The target is an acyl-coenzyme A thioesterase 13-like protein from Asterias.

Target sequence: MAASVAATTQAARQMLKMMMLANRFDSVTNKVNLISASAGQCRCEMTVEAEQTNMMGTLHGGFIATLVDSLTTVAIMTTPVGVPGVSVDLSVSYLKAAKIGEKITMDAEVTKVGKTLAFTTASLINANGDIVAQGKHIKHIAGKRLLLGEESS

Starting binder sequence: MSEKLERLLDEFVEAAKRGDEEGAYRIAEEAPKEAGSFDDLMYFIVYALRGVRGNPEHLEVAKRAFKRWMKEHGFTDEEADTLLNFLA

Predicted structure:
């Protein structure tokens, strides 16, 4: 049975909260507001702050890459796959600067779940509807975690 | 996941299977320190729940252990239940 959008949204919020708790770079997600989630999709928003910017006062590319990584992982976890996976490929195209004070909407989507790989995309969009960045993230999702005494593939 | 975290996962599952909630909780308390990342922590939780979800009593022990840890770290009862039920 697929979870409702409301239930998936609440679970995704708790995933972000867990991420802030577990992550050495917890400042990345503690400014992100989860707006909605459904199976394989999540939408978040944030306002750009100085701590997230480079020397020119624009949203740092490394911070954007971390957002793409984190949010696409949440999107995978909202599917029946349920696990975060292991990154195989993370790529980001930086298309437009975002300055301090700008509101950014972030959409992450699982585009395909295969037997061994999950394929995801993310877009960061400013208030004018311009694409600030686009990301792709491929994660390995196959196999069980090894338990002592069990075979791994 | 590190070898130590995988060993903790096995120990957690075994504790839950024998109804040892306190033992499971101690492991749930240690595992986040060993995980070092969100991905490894979530793998631990998901695989622990999946490892015992075939038996409702074992699953409930595992959930209570994780819930206790989550509540000590700022989650409410409802928030913990929502996440753990979704992941199981």

All structures and binding effects described here are predicted by computation rather than measured in the laboratory.

When the binder substitutions D10M/E79S are modeled, the complex is essentially unaffected, and the starting design remains the baseline. Met10, in helix 1, gains a contact with target Leu147. Ser79, in helix 5, still touches target Gln14 but loses the glutamate's salt bridge to target Lys17. Either that bridge contributes little or the new contact offsets its loss.

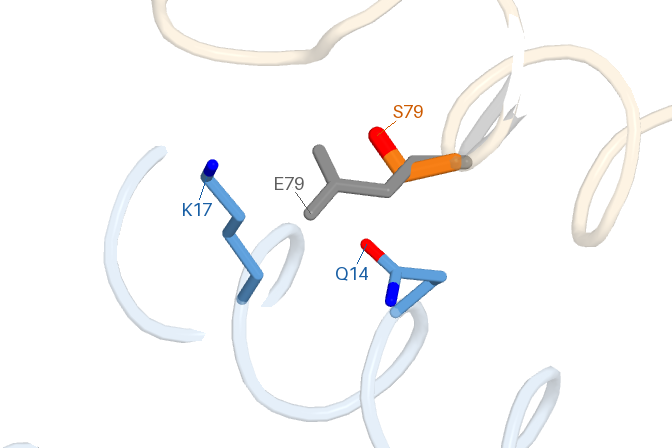
E79S beside target Gln14 and Lys17, with the old side chain in gray, the new one in orange and target residues in blue. Dashes in these pictures mark polar contacts in a single prediction; the text follows the consensus of the predictions, so the two can differ.

Predicted binding with F38I/F75L worsens sharply, and the pair is dropped. In binder helix 3, Phe38 lies against target Met15, Met18, Met19 and Met77, whereas Ile38 reaches only Met19 and Ala22. In a binder loop, Phe75 covers target Gln14, Lys17 and Met18, but Leu75 keeps only Lys17. Both smaller side chains withdraw from Met18, probably leaving this hydrophobic patch poorly covered.

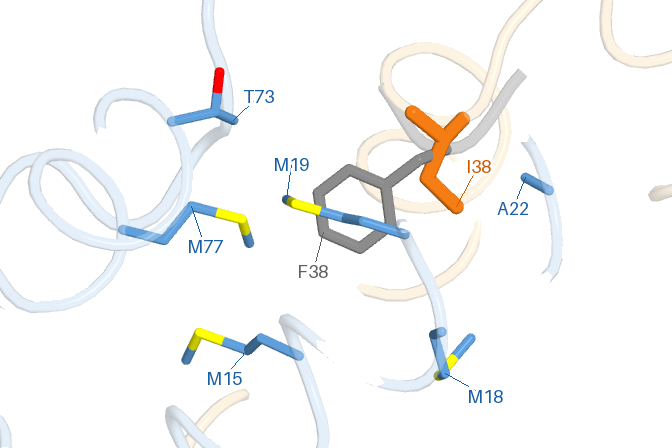
F38I with target Met15, Met18, Met19, Ala22, Thr73 and Met77.

When L9Q/F86I is introduced, the modeled complex is weaker, so the baseline stands. Binder Gln9 gains a hydrogen bond to target Arg145. In binder helix 5, however, Phe86 spans target Ala3, Thr8, Ala11, Met15 and Thr78, and Ile86 retains only Ala11. The lost ring packing plausibly outweighs the polar gain.

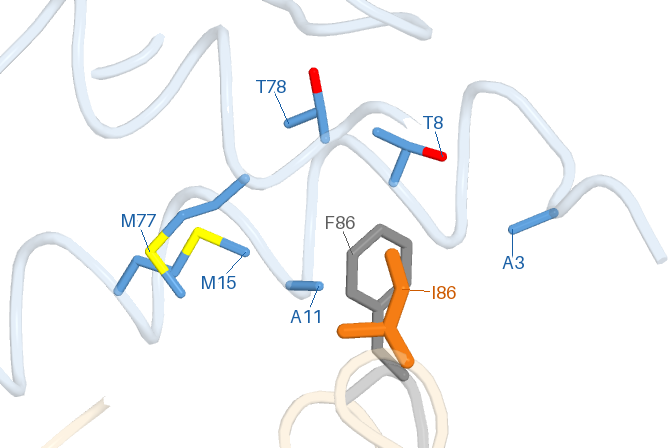
F86I with target Ala3, Thr8, Ala11, Met15, Met77 and Thr78.

Modeling E6D/D39P leaves the complex about as stable as the baseline, which is kept. Binder Asp6 preserves the glutamate's salt bridge to target Arg145. Pro39, in helix 3, gives up target Pro84 and a salt bridge to Lys139, resting on Thr73 instead. Nearby binder residues Phe38 and Tyr43 also exchange contacts, so gains and losses may balance.

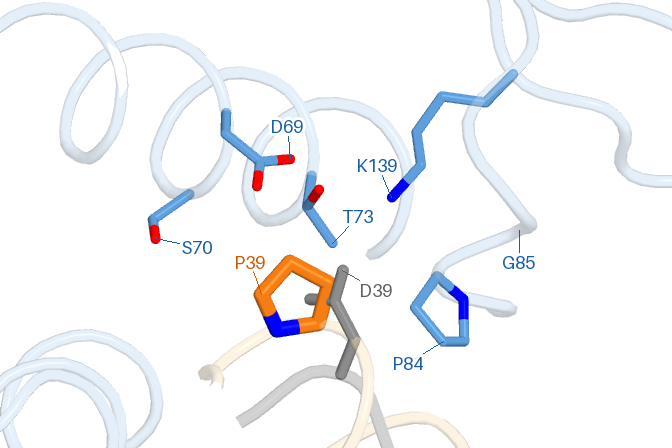
D39P with target Asp69, Thr73, Pro84 and Lys139.

Predicted binding with Y43N/H73L holds, and the baseline is unchanged. In binder helix 3, Tyr43 lies along target Val83, Pro84 and Gly85 and hydrogen-bonds to the Gly85 backbone, while Asn43 contacts only Pro84. Leu73, in helix 4, merely grazes target Leu21, which the histidine packs against. Neither original ring appears essential.

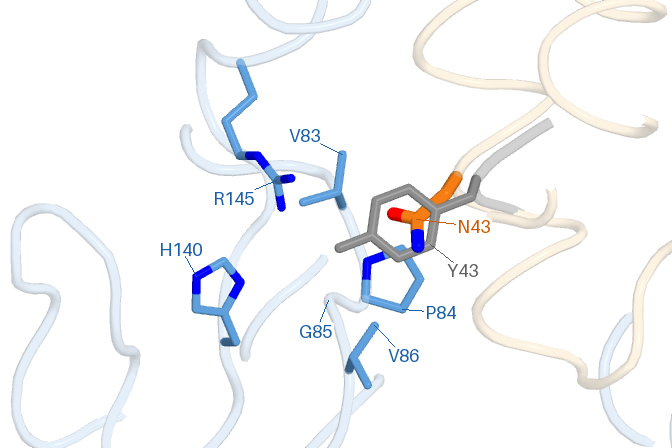
Y43N beside target Val83, Pro84 and Gly85.

With M1L/R50Y, the computed complex is weaker, and neither substitution is kept. Binder residue 1 loses only a marginal contact with target Arg145. Tyr50, in helix 3, packs against target Leu148 but forfeits the arginine's hydrogen bond to the backbone of target Val81. A long, flexible donor may suit this loop backbone better than a ring does.

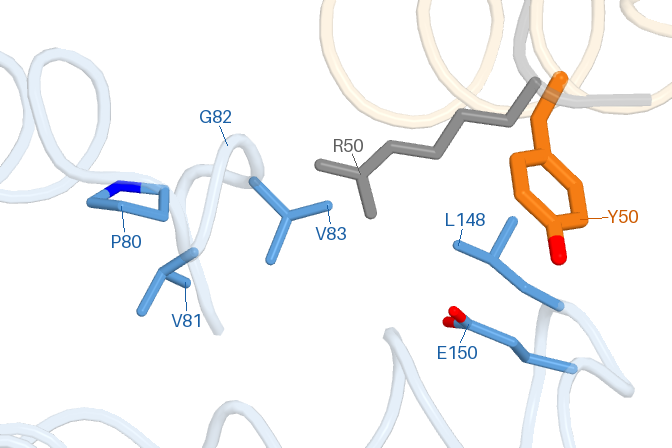
R50Y with target Pro80, Val81 and Leu148.

When F75L/E79L is modeled, the complex is destabilized, and the baseline stays. Binder Leu75 again loses target Gln14 and Met18. Leu79 adds a contact with target Gln10 but cannot form the salt bridge to Lys17. Since the design with Ser79 tolerates losing that bridge, the missing Phe75 ring is the likelier cause.

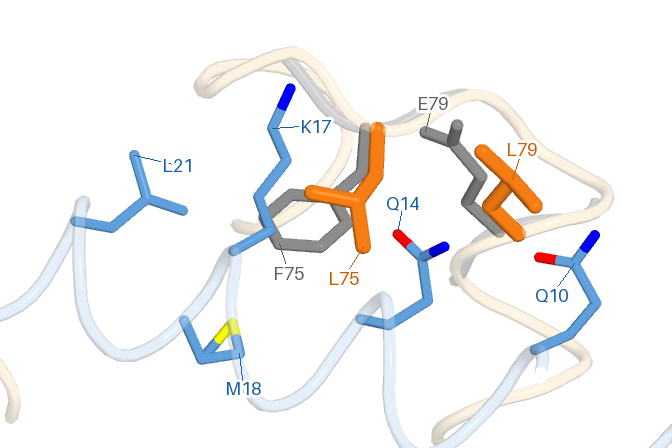
F75L/E79L with target Gln10, Gln14, Lys17 and Met18.

Predicted binding with L9F/Y43N improves, and this design becomes the baseline. Binder Leu9 only brushes target Arg145, whereas Phe9 packs against both Arg145 and Leu148. Binder Asn43 touches target Pro84 and this time keeps the hydrogen bond to the Gly85 backbone. Binder Val46 also reaches target Gly82, and binder Arg50 bonds to the Pro80 backbone. Y43N brings no gain in the earlier round, which points toward Phe9, although the two may cooperate.

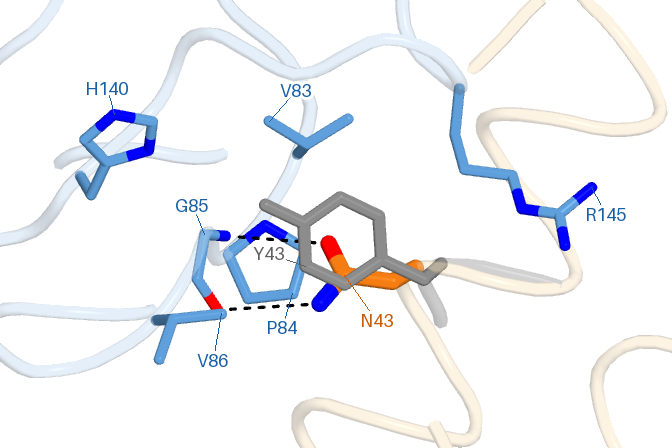
Y43N with target Val83, Pro84, Gly85 and Arg145.

When D10L/L83N is introduced, the modeled complex is much weaker, and the pair is discarded. In this baseline binder Asp10 forms a salt bridge with target Arg145, while Leu10 has no lasting contact. Asn83, in helix 5, keeps target Gln14 but loses Met15, and its polar amide is probably a poor neighbor for the methionine patch. Either loss could contribute.

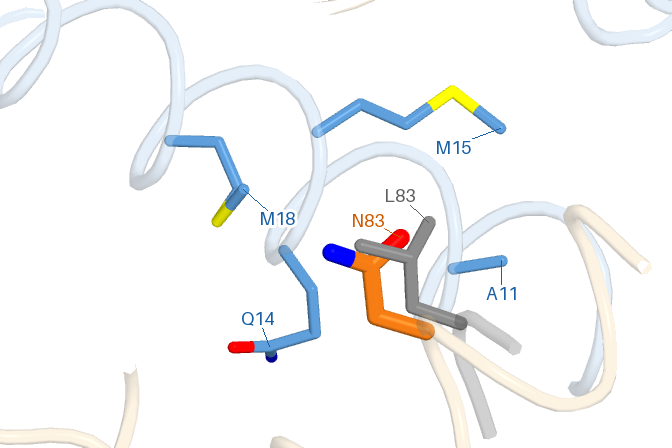
L83N with target Ala11, Gln14, Met15 and Met18.

In the model, R50Q/M70Q destabilizes the complex and is not retained. Binder Arg50 hydrogen-bonds to the backbones of target Pro80 and Val81, but the shorter Gln50 reaches only Val81. In binder helix 4, Met70 packs against target Met18, which Gln70 scarcely meets. Reduced hydrogen bonding and reduced nonpolar contact are both plausible costs.

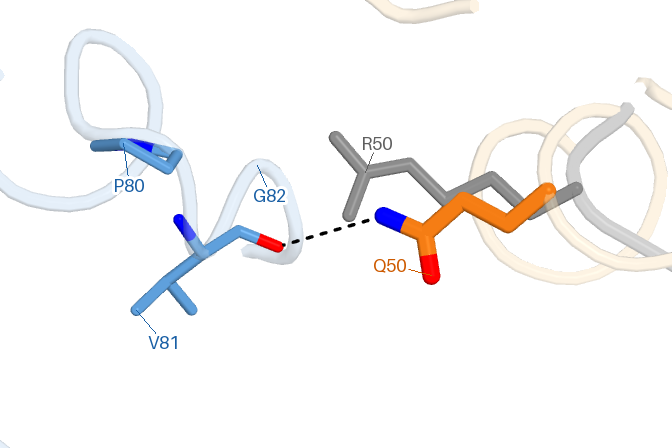
R50Q beside target Pro80, Val81 and Gly82.

Predicted binding with D10V/F86V worsens greatly, leaving the baseline in place. Binder Val10 loses the salt bridge to target Arg145. Binder Val86, like isoleucine before it, touches only target Ala11. A short, branched side chain seems unable to span the surface that phenylalanine covers, though its effect cannot be separated from that of Val10.

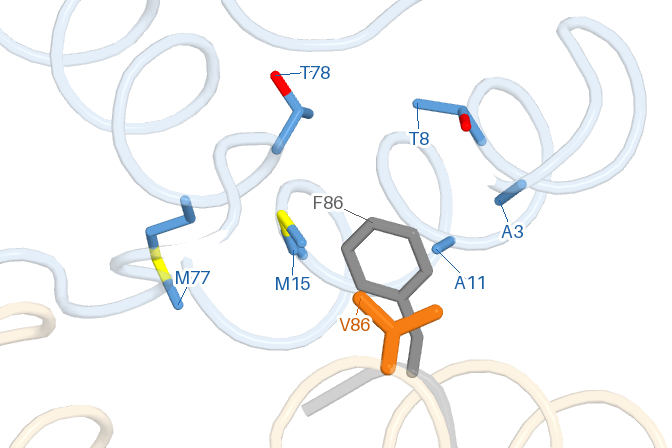
F86V with target Ala3, Thr8, Ala11, Met15 and Thr78.

When S37H/N43F is introduced, the computed complex is hardly different, so the baseline is kept. Binder loop residue 37 stays peripheral, with the histidine skimming target Ala22 and Asn23. Binder Phe43 trades the hydrogen bond to target Gly85 for broader packing from Val83 to Val86. This position apparently accepts either an amide or an aromatic ring.

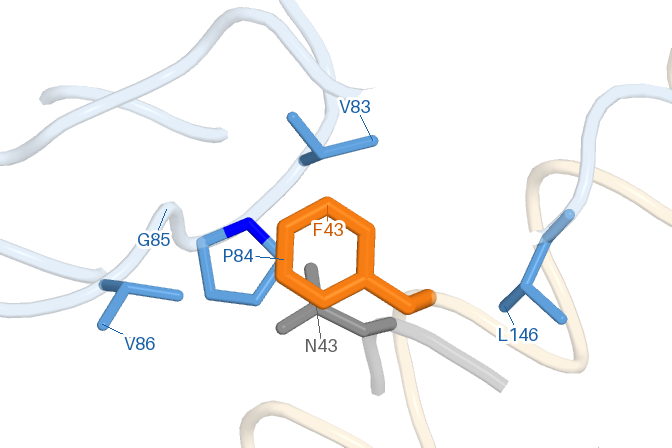
N43F with target Val83, Pro84, Gly85 and Val86.

Modeling D39Y/F75Q strongly destabilizes the complex, and the pair is rejected. Binder Tyr39 loses the salt bridge to target Lys139, but adds packing on Met19 and Thr73 and a hydrogen bond to Asp69. Binder Gln75 only grazes target Gln14 and Lys17 and leaves Met18, as do binder Leu41 and Trp69. As with Leu75, uncovering Met18 is a likely cause, although the bulk of Tyr39 may add to the penalty.

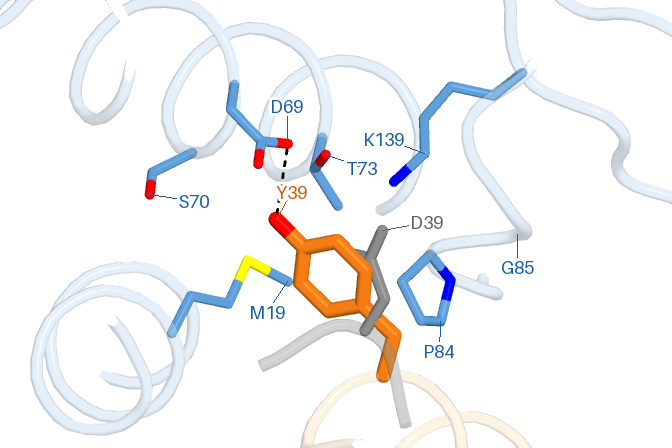
D39Y with target Met19, Asp69, Thr73, Pro84 and Lys139.

Predicted binding with F9A/P32A worsens, and the baseline stands. Binder Ala9 is too short to reach target Arg145 and Leu148, while residue 32, in helix 2, has no consistent target contact before or after. This supports a role for the Phe9 ring, though removing the proline could also affect the binder's fold.

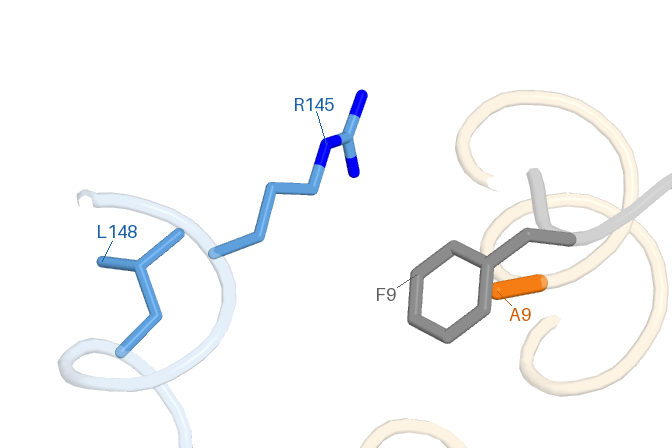
F9A beside target Arg145 and Leu148.

When F38M/L41F is introduced, the modeled complex is tighter, and the design becomes the baseline. In binder helix 3, Met38 keeps target Met18 and Met19 and adds Ala22, but gives up Thr73, Met77 and a backbone hydrogen bond to Asn23. Phe41 loses the leucine's contact with target Met18. These contacts do not explain the gain, although Met38, unlike Ile38, does stay on Met18.

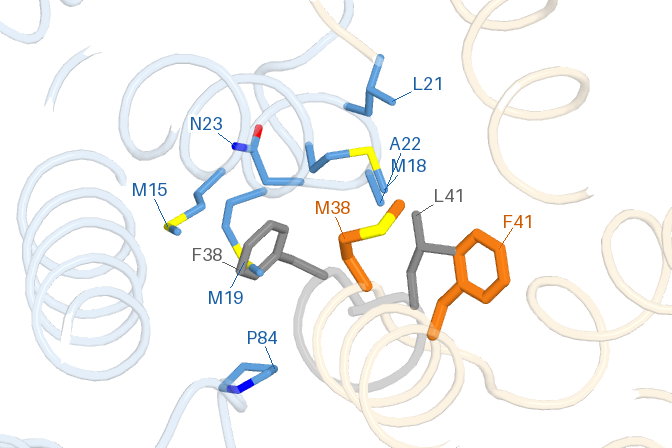
F38M/L41F with target Met18, Met19, Ala22 and Asn23.

With E6L/D40G, the modeled complex is stabilized, and both substitutions are carried forward. Binder Glu6 is by now only in marginal contact with target Arg145, whereas Leu6 packs against Arg145 and Leu148. Binder Leu5 and Phe9 also gain contacts with target Leu148 and Lys144, respectively. Residue 40, in helix 3, remains at the interface's edge. A broader nonpolar face on helix 1 plausibly accounts for the gain, though Gly40 may contribute.

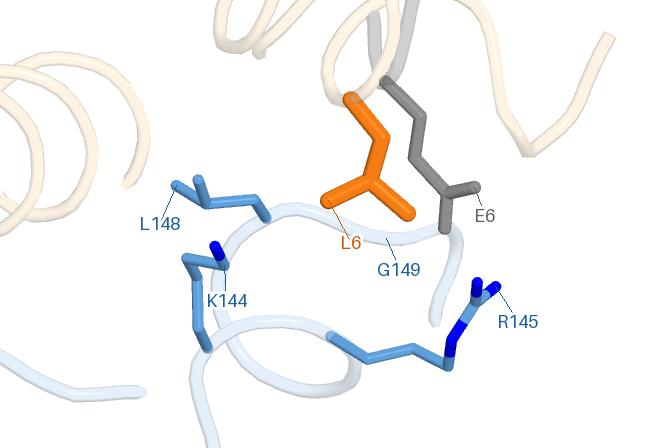
E6L with target Lys144, Arg145 and Leu148.

This last baseline is the best design overall. It carries E6L/L9F/F38M/D40G/L41F/Y43N, has a confidently modeled interface and is predicted to bind far better than the starting design.

Final binder sequence: MSEKLLRLFDEFVEAAKRGDEEGAYRIAEEAPKEAGSMDGFMNFIVYALRGVRGNPEHLEVAKRAFKRWMKEHGFTDEEADTLLNFLA

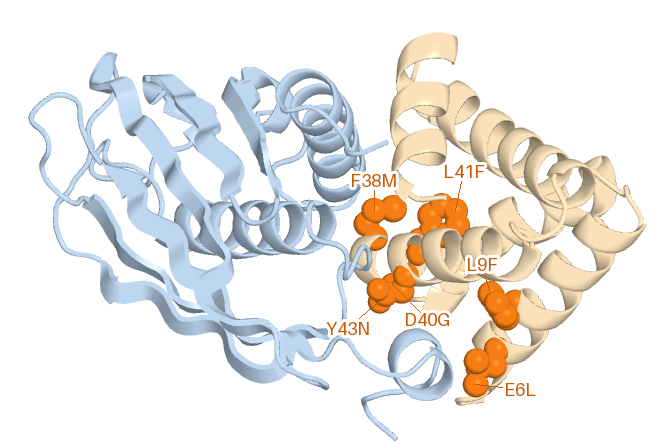
The final complex, with the target in pale blue, the binder in pale orange and side chains that differ from the start as orange spheres.

The predictions favor, first, nonpolar coverage of the target's methionine-rich surface around Met15, Met18, Met19 and Met77. Binder Met38, Met42, Trp69, Met70, Phe75, Leu83 and Phe86 supply it, along with Phe41, which touches Met18 in the final model. Phenylalanine is preferred at positions 75 and 86, where every design with a smaller replacement fares worse. Designs with polar amides at 70 or 83, or isoleucine at 38, also lose ground, though always alongside another substitution.

Second, they favor large hydrophobic residues on binder helix 1, with Leu5, Leu6 and Phe9 against target Leu148 and the long side chains of Lys144 and Arg145. An acidic partner for Arg145 may also help, a role filled by binder Glu3 in the final model.

Third, the target loop from Pro80 to Gly85 suits a mixture of packing, from binder Val46 and Tyr47, and backbone hydrogen bonds, from binder Arg50 and Asn43. Arginine is best kept at position 50, while position 43 also tolerates aromatic rings. The salt bridges from binder Asp39 and Glu79 appear more negotiable, and the predictions give no support to adding peripheral contacts at the expense of the hydrophobic center.